Side-chain preferences of a nanobody designed against E. coli YbaA

The target is YbaA, an uncharacterized protein from Escherichia coli O157:H7.

Target sequence: MKYVDGFVVAVPADKKDAYREMAAKAAPLFKEFGALRIVECWASDVPDGKVTDFRMAVKAEENEEVVFSWIEYPSKEVRDAANQKMMSDPRMKEFGESMPFDGKRMIYGGFESIIDE

The site combines helical residues, including Phe30, Asn83, Met86, Met87, Met92, Phe95 and Lys104, with Phe7 and Tyr108 on strands and Met99, Asp102 and Met106 in loops.

The binder is a nanobody with this starting sequence: EVQLVESGGGLVQPGGSLRLSCAASGFTNIFYTLSWVRQAPGKGLEWVATISSFGNKKYYVDSVKGRFTISRDNAKKSLYLQMNSLRAEDTAVYYCARSLPGNVTDEDNLYFDHRGQGTLVTVSS

Predicted structure:
């Protein structure tokens, strides 16, 4: 069963191209560290809720859109090893500097697949 | 389990230097900031400095700018505070602290999920 890192991020709408460029450059590094698949999704039909929604989860501002993304790994062990390599790789420092969004409002976590069809 | 263990405190004369270390273990996520906070005798906690997950952004309270340098070595799972030109008002217990995304530790906010036991720095003639 695959292991998944999930992300929700608020990105200024006028920075969509900058976000895509950063993500495209980062994806090969995740693959190098052992990721199977990386998917980055820009909001298309994201409803507003009264109790909660994607926008509330990241405190998205009026000028921002939600990105929903994930990274698939063959196992938690591979994902944890990839995290250790990523933390000490100097190329990741450069990507941190070029982020076109507020990293403080990003939500992120690791998930075990319970259905994978 | 996340653990943070500070070391390197001691007695130093005004104008002197000390380097604090914090050994971190038990991390399961990679996106976290690390901070130094301090507590002077009879006072509340004060934010001192914060470093981003990959070390590319560093923030300091105004009273230590130019004198203190925060750094981290992610391969060694260590956080450091180089303190130069120490003053009597720097006397405090210094704590290493972690914040996950969605939390903030800075001048206006002291939100963190883990803090170490502290290491005492005394600046005295």
């Amino acid at each position: 069963m695959k292991y998944v890192d999930g992300f929700v991020v608020a990105v200024p709408a006028d920075k969509k191209d900058a976000y895509r460029e950063m993500a495209a450059k980062a994806a090969p590094l995740f693959k190098e560290f052992g990721a199977l698949r990386i998917v980055e999704c820009w909001a298309s039909d994201v409803p507003d809720g009264k109790v909660t929604d994607f926008r509330m989860a990241v405190k998205a501002e009026e000028n921002e859109e939600v990105v929903f993304s994930w990274i698939e790994y063959p196992s938690k062990e591979v994902r944890d090893a990839a995290n250790q390599k990523m933390m000490s790789d100097p190329r990741m420092k450069e990507f941190g500097e070029s982020m076109p969004f507020d990293g403080k409002r990003m939500i992120y976590g690791g998930f075990e697949s319970i259905i994978d069809e | 389990e996340v653990q943070l263990v500070e070391s390197g405190g001691g007695l130093v004369q005004p104008g002197g230097s000390l380097r604090l270390s914090c050994a971190a273990s038990g991390f399961t996520n990679i996106f976290y900031t690390l901070s130094w906070v301090r507590q002077a005798p009879g006072k509340g906690l004060e934010w001192v400095a914060t470093i981003s997950s990959f070390g590319n952004k560093k923030y300091y309270v105004d009273s230590v700018k130019g004198r203190f340098t925060i750094s981290r070595d992610n391969a060694k799972k260590s956080l450091y505070l180089q303190m130069n030109s120490l003053r009597a008002e720097d006397t405090a217990v210094y704590y290493c602290a972690r914040s996950l995304p969605g939390n903030v530790t800075d001048e206006d906010n002291l939100y963190f999920d883990h803090r170490g036991q502290g290491t005492l720095v005394t600046v005295s003639s």

Numbering runs sequentially along each chain, without an antibody scheme. All structures and binding effects here are computed, and none has been checked by experiment. Each step edits the template, meaning the best design so far.

1. Phe54Met with Asn56Tyr, both in CDR2, is predicted to render the binder far less potent at binding. In the template, Phe54 rests on target Met87 and Met92, and Asn56 on target Gly96 and Glu97. The variant has no reliable pose, so losing a ring cannot be separated from adding bulk nearby.

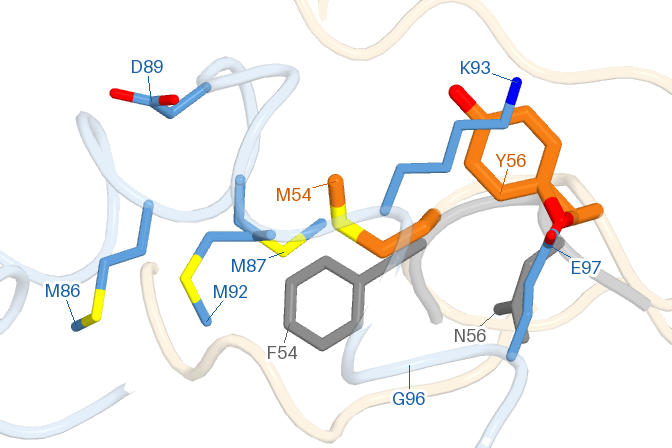
Phe54Met and Asn56Tyr near target Met87, Met92, Gly96 and Glu97, with old side chains gray, new ones orange and target residues blue. Throughout, dashed lines are the polar contacts of just the one model drawn; the text follows the consensus of the predictions, so the two can differ.

2. With Gly55Asp in CDR2 and Val104Gln in CDR3, predicted affinity roughly matches the template's. Position 55 goes from grazing target Lys93 to grazing Gly96, and position 104 loses a faint touch on target Lys104. Both look peripheral enough to accept polar side chains. The template stays.

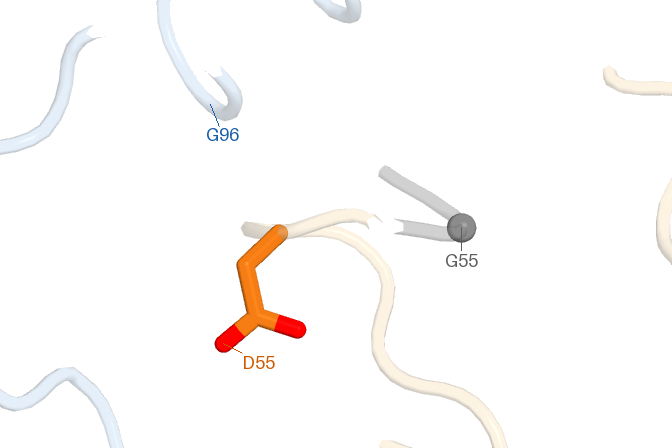
Gly55Asp beside target Gly96, with the old binder laid onto the new pose.

3. If Asn29Gly and Ile30Phe are engineered into CDR1, the target is expected to find the binder a looser partner. Position 29 trades packing on target Tyr108 for a backbone hydrogen bond to Asn83. The new ring reaches target Phe7, Phe30 and Tyr108, but both it and binder Tyr32 lose target Met87. Touching more residues need not mean fitting better.

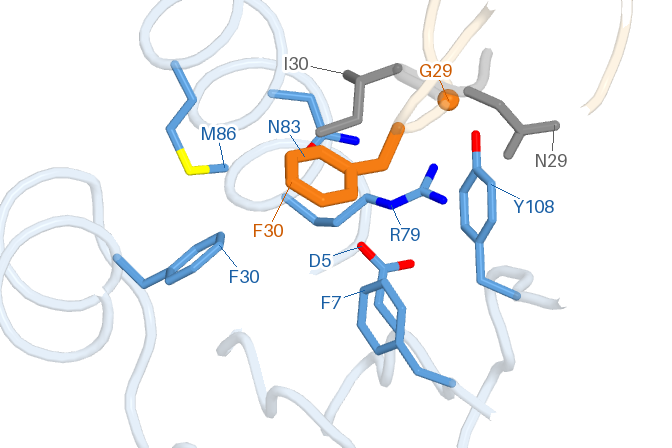
Asn29Gly and Ile30Phe among target Phe7, Phe30, Asn83 and Tyr108.

4. For Ser53Val in CDR2 and Pro101Ile in CDR3, modelled binding holds about level. Faint contacts become packing, Val53 on target Met87 and Ile101 on target Met106 and Tyr108. CDR1 meanwhile gives up contacts with target Met86, Met87 and Met106, perhaps cancelling the gain. Neither edit is kept.

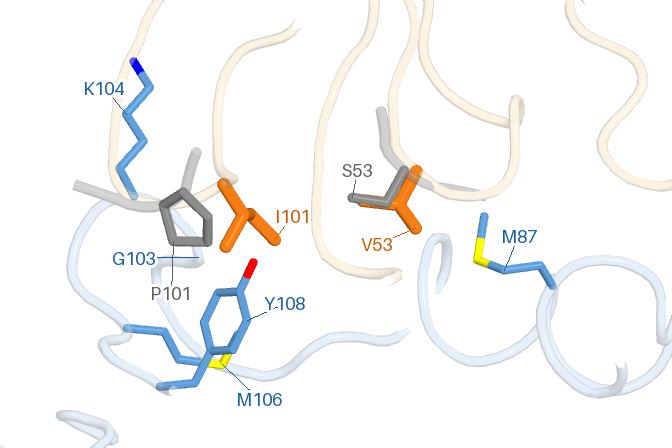
Ser53Val and Pro101Ile with target Met87, Met106 and Tyr108.

5. The affinity of the CDR1 variant Ile30Leu plus Thr33Tyr is estimated to be higher than the template's. Leu30 keeps target Asn83, Met86 and Met87 and adds target Phe30. Where Thr33 has no stable contact, the longer Tyr33 lies against target Lys104 and hydrogen-bonds to its backbone. Either edit could contribute, and both enter the template.

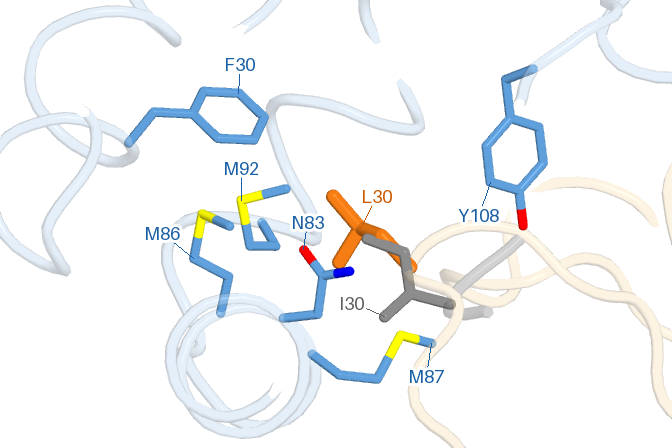
Ile30Leu among target Phe30, Asn83, Met86 and Met87.

6. Asn29Gln in CDR1 with Lys57Glu in CDR2 strongly disfavors predicted binding. Beforehand, Asn29 lies on target Tyr108 and Lys57 has no consistent partner. The variant cannot be placed with confidence, so contacts do not reveal which edit is responsible.

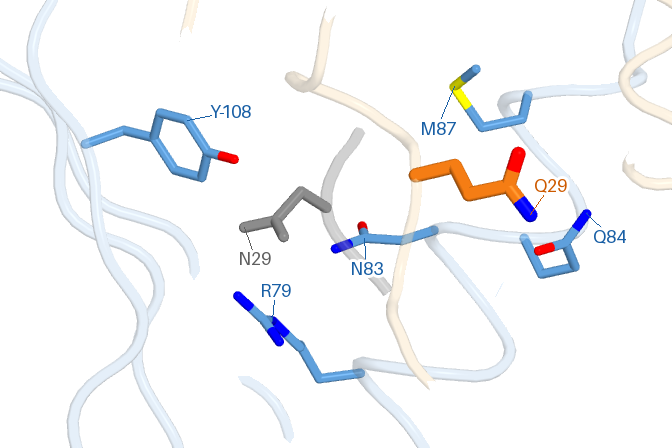
Asn29Gln near target Arg79, Asn83 and Tyr108.

7. Leu30Ile alone renders the binder less potent at binding in the prediction. Position 30 loses target Phe30 and Met86, and binder Tyr33 loses its hydrogen bond to target Lys104. This reversal isolates leucine's value. The two side chains are isomers, so shape is the likely cause: leucine branches farther from the backbone and seems to reach deeper.

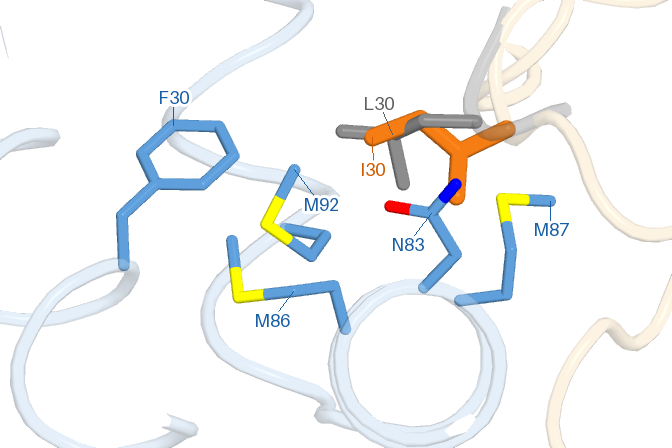
Leu30Ile with target Phe30, Met86 and Met87.

8. With Leu30Ile and the CDR3 edit Asp106Glu, computed affinity decreases relative to the template. Either acid at binder position 106 forms a salt bridge with target Lys104, while Ile30 again misses target Phe30 and Met86. The longer acid apparently cannot make up for that.

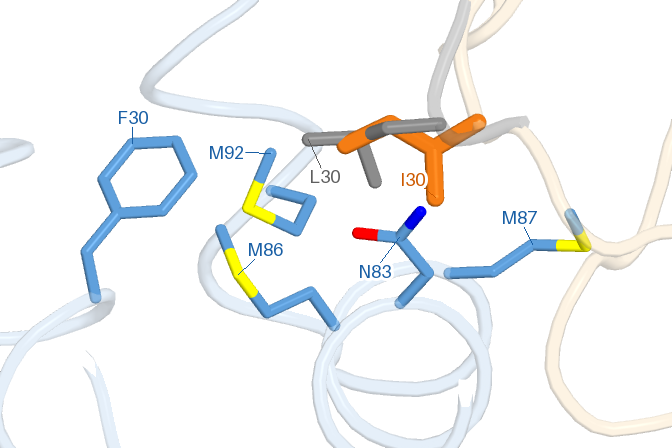
Leu30Ile beside target Phe30, Asn83 and Met86.

9. If Phe54Tyr and Asn56Arg are introduced, the binder is expected to be a slightly looser partner. Tyr54 retains target Met87, Met92 and Gly96 but loses Phe95. Arg56 hydrogen-bonds to the target backbone at Glu97, where Asn56 uses Gly96. Keeping an aromatic ring may limit the cost.

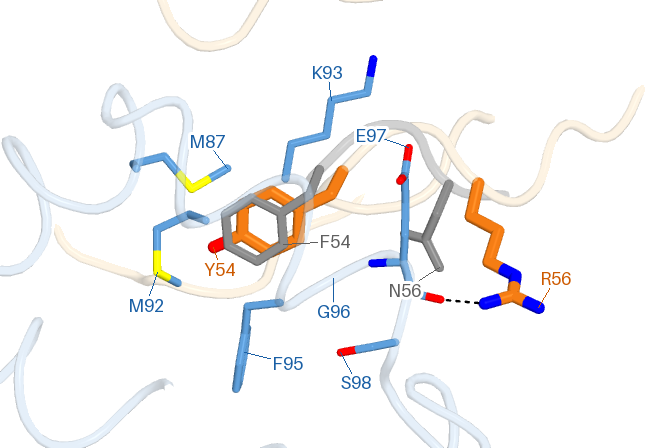
Phe54Tyr and Asn56Arg near target Met92, Phe95, Gly96 and Glu97.

10. For Phe54Thr with the CDR3 edit Gly102Gln, modelled binding worsens sharply. In the template, Phe54 covers target Met87, Met92, Phe95 and Gly96, and Gly102 pairs backbone to backbone with target Lys104. No dependable pose emerges. Threonine may be too small for that patch, and glutamine may obstruct the close backbone approach.

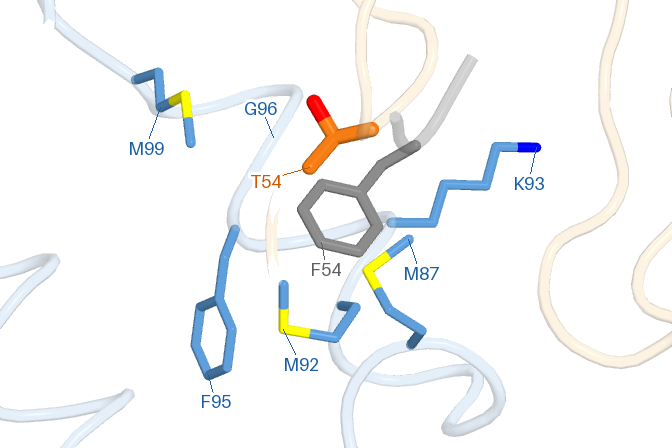
Phe54Thr with target Met87, Met92 and Phe95.

11. The affinity of the CDR1 variant Phe27Tyr plus Leu30Asp is estimated to be far lower than the template's. Originally, the Phe27 backbone bonds to target Gln84, and Leu30 nestles against target Phe30, Met86 and Met87. The new pose is uncertain, but burying a carboxylate among nonpolar groups is a plausible penalty.

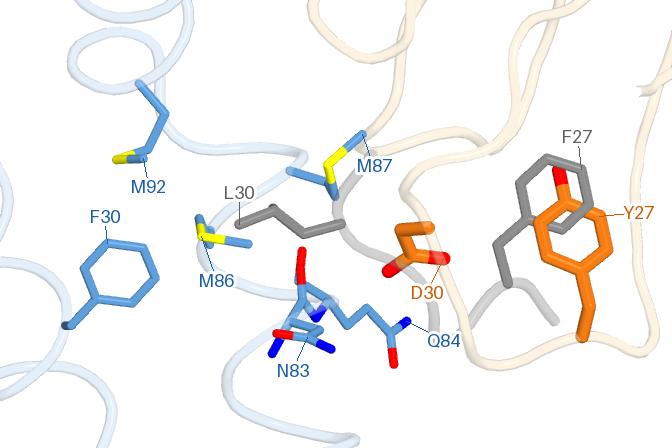
Phe27Tyr and Leu30Asp near target Phe30, Gln84, Met86 and Met87.

12. Ser53Thr with Lys57Glu, within CDR2, favors predicted binding. Position 53 still only brushes target Met87. Unlike the unengaged lysine, Glu57 forms a salt bridge with target Lys104, although it sits near the like-charged target Asp102 and binder Asp106 loses its own bridge. Both edits join the template. Since Glu57 is acceptable here, Asn29Gln becomes the likelier culprit in step 6.

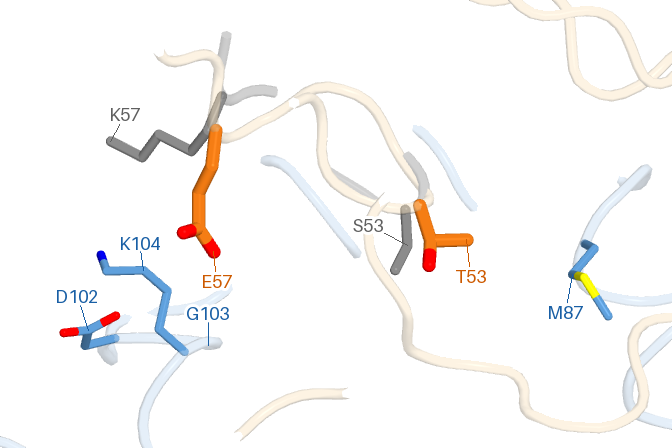
Ser53Thr and Lys57Glu with target Met87, Asp102 and Lys104.

13. Phe27Tyr with Glu57Asp is predicted to render the binder less potent at binding. Tyr27 keeps the backbone bond to target Gln84 but comes off Met87. Asp57, one methylene shorter, loses the bridge to target Lys104 and finds no replacement. Either loss could matter.

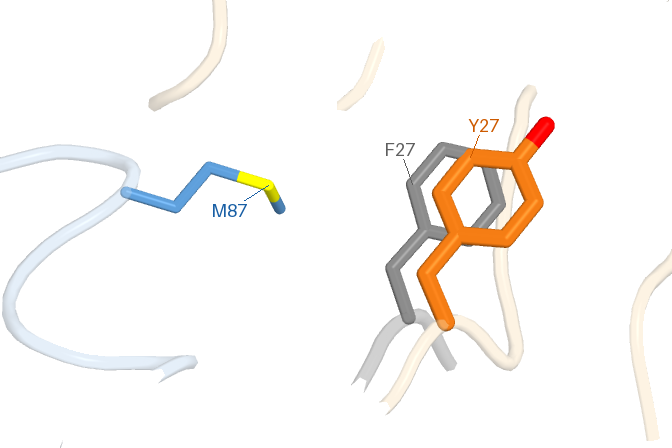
Phe27Tyr beside target Met87.

14. With Asn29Val and Phe54Tyr, computed affinity falls far below the template's. Asn29 had lain on target Tyr108, and Phe54 on target Met92, Phe95 and Gly96; the variant gives no trustworthy pose. The pair containing Tyr54 costs little in step 9, so suspicion falls on Val29, though the background differs.

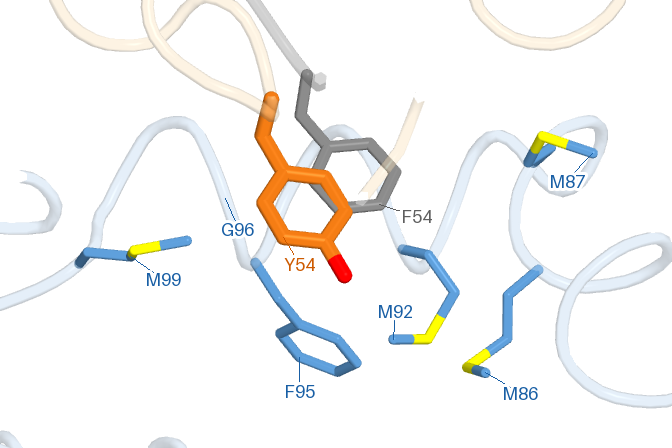
Phe54Tyr among target Met87, Met92, Phe95 and Gly96.

15. If Asn56Leu and Gly102Val are built in, the target is expected to find the binder a much looser partner. Leu56 touches target Glu97 but cannot replace asparagine's hydrogen bond to Gly96. Val102 loses the backbone pairing with target Lys104 and merely skims that stretch. Two polar anchors disappear together, and added hydrophobicity seems a poor substitute.

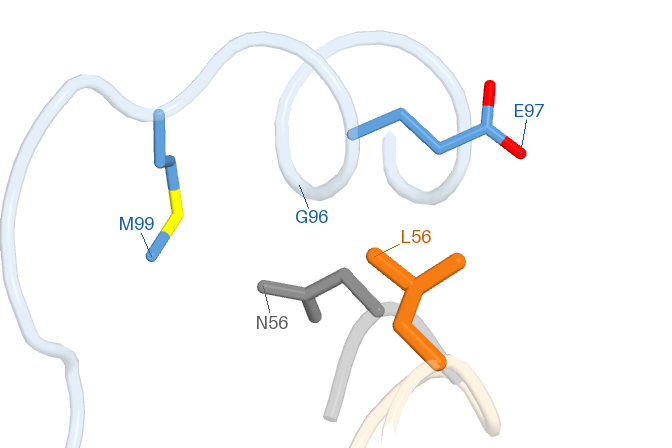
Asn56Leu near target Gly96, Glu97 and Met99.

16. For Pro101Trp with Val104Gly in CDR3, modelled binding worsens. Trp101 settles on target Ile107 in place of proline's light contacts nearby, while Gly104 forfeits valine's packing on target Lys104. Binder Phe31 and Phe54 both lose target Phe95, suggesting that the disturbance spreads to the other loops.

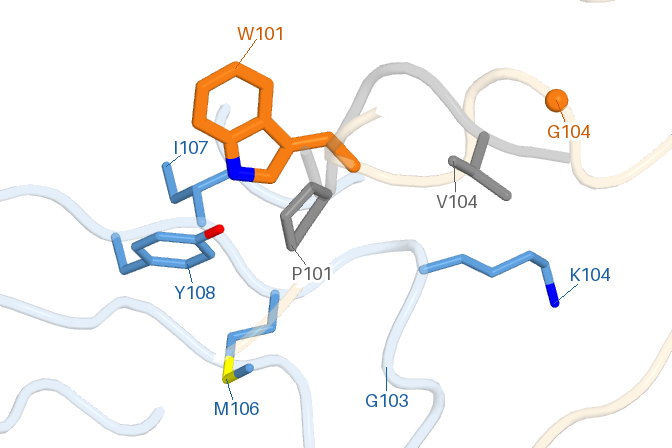
Pro101Trp and Val104Gly with target Lys104, Met106 and Ile107.

17. The affinity of the CDR3 variant Thr105Pro is estimated to be higher than the template's. Threonine hardly touches target Lys104, and proline has no lasting contact, so direct packing does not explain this. Proline may stiffen the loop in a useful shape. Binder Phe31 gains target Met99 and binder Tyr33 gains target Gly103, while Glu57 loses its salt bridge, which thus seems dispensable. The edit is carried forward.

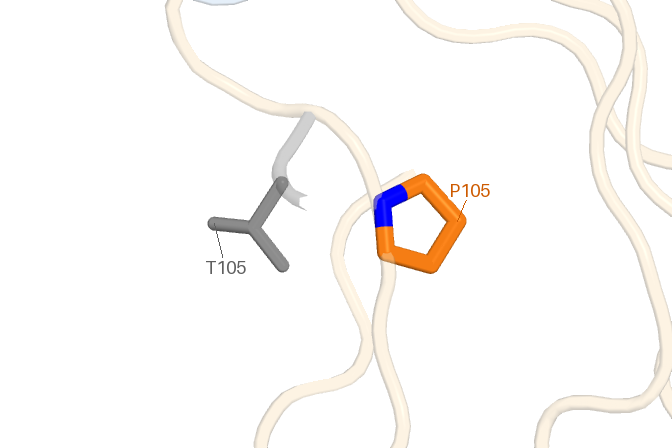
Thr105Pro, with the old binder laid onto the new pose and no target residue close enough to draw.

18. Phe27Thr within CDR1 has a roughly neutral influence on predicted binding. Threonine keeps the contact with target Met87 and adds a backbone hydrogen bond to Gln84, so a ring appears unnecessary here. The template keeps Phe27.

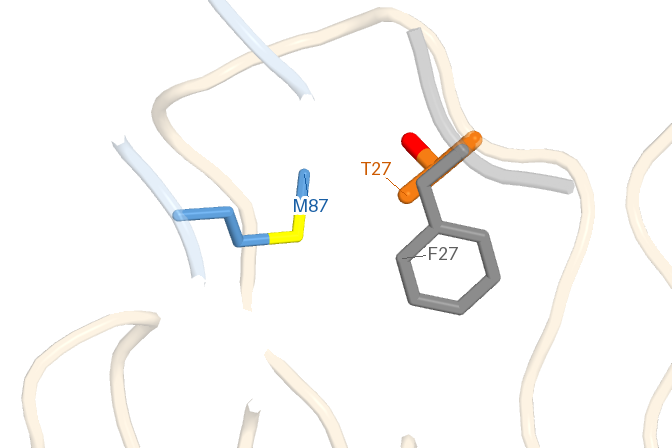
Phe27Thr next to target Met87.

19. Glu57Lys with Pro101Ala is predicted to render the binder less potent at binding. Lys57 loses glutamate's hydrogen bond to the backbone of target Gly103, and position 101 shifts from target Met106 to Lys104. Binder Tyr33 also lets go of target Gly103. The cost cannot be assigned to either edit alone.

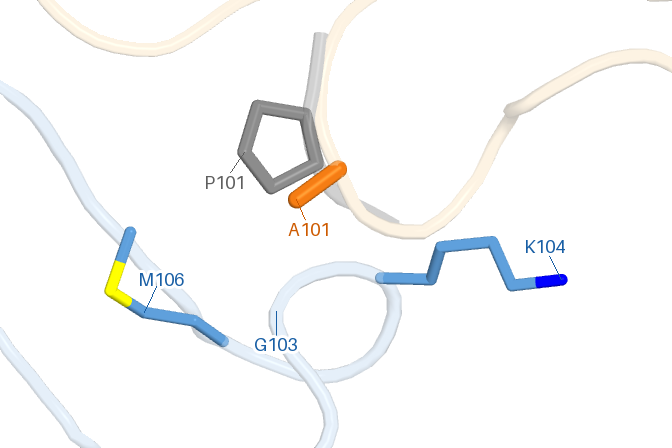
Pro101Ala near target Gly103, Lys104 and Met106.

The best design is the template from step 17, carrying Ile30Leu, Thr33Tyr, Ser53Thr, Lys57Glu and Thr105Pro. Its predicted binding is far better than the start's, and its interface is modelled with confidence.

Final sequence: EVQLVESGGGLVQPGGSLRLSCAASGFTNLFYYLSWVRQAPGKGLEWVATISTFGNEKYYVDSVKGRFTISRDNAKKSLYLQMNSLRAEDTAVYYCARSLPGNVPDEDNLYFDHRGQGTLVTVSS

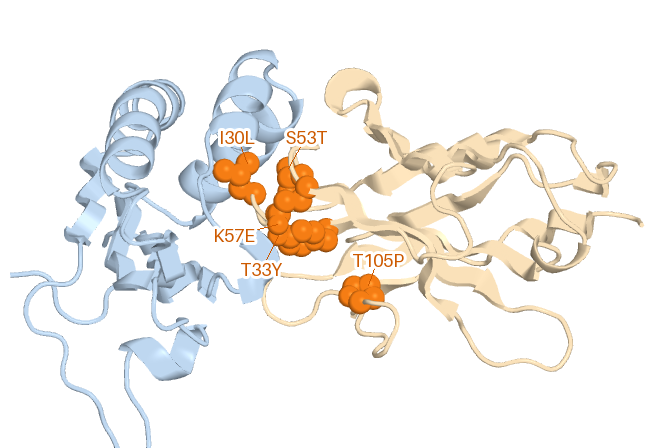
The final complex, with the target pale blue, the binder pale orange and side chains that differ from the start as orange spheres.

The predictions favor a hydrophobic core built from binder Leu30, Phe31 and Phe54. Leucine at 30 has the clearest support, reaching target Phe30 and Met86 better than isoleucine. Phe31, never edited, spans target Phe7, Phe95, Met99, Met106 and Tyr108. Position 54 appears to want an aromatic ring, preferably phenylalanine, against target Met87, Met92 and Phe95.

Around that core, they favor hydrogen bonds to the target backbone: binder Tyr33 to Gly103 and Lys104, binder Asn56 to Gly96, binder Glu57 to Gly103, and binder Gly102 to Lys104. They also favor keeping Asn29 against target Tyr108 and placing proline at binder position 105. Binder positions 27, 53 and 55 look more permissive.

On the binder, the predictions argue against charge or a bulky ring at 30, a nonaromatic residue at 54, lysine or aspartate at 57, and replacing Asn29 or Gly102. These warnings come from paired edits, so they are less certain than the preferences for Leu30 and Pro105.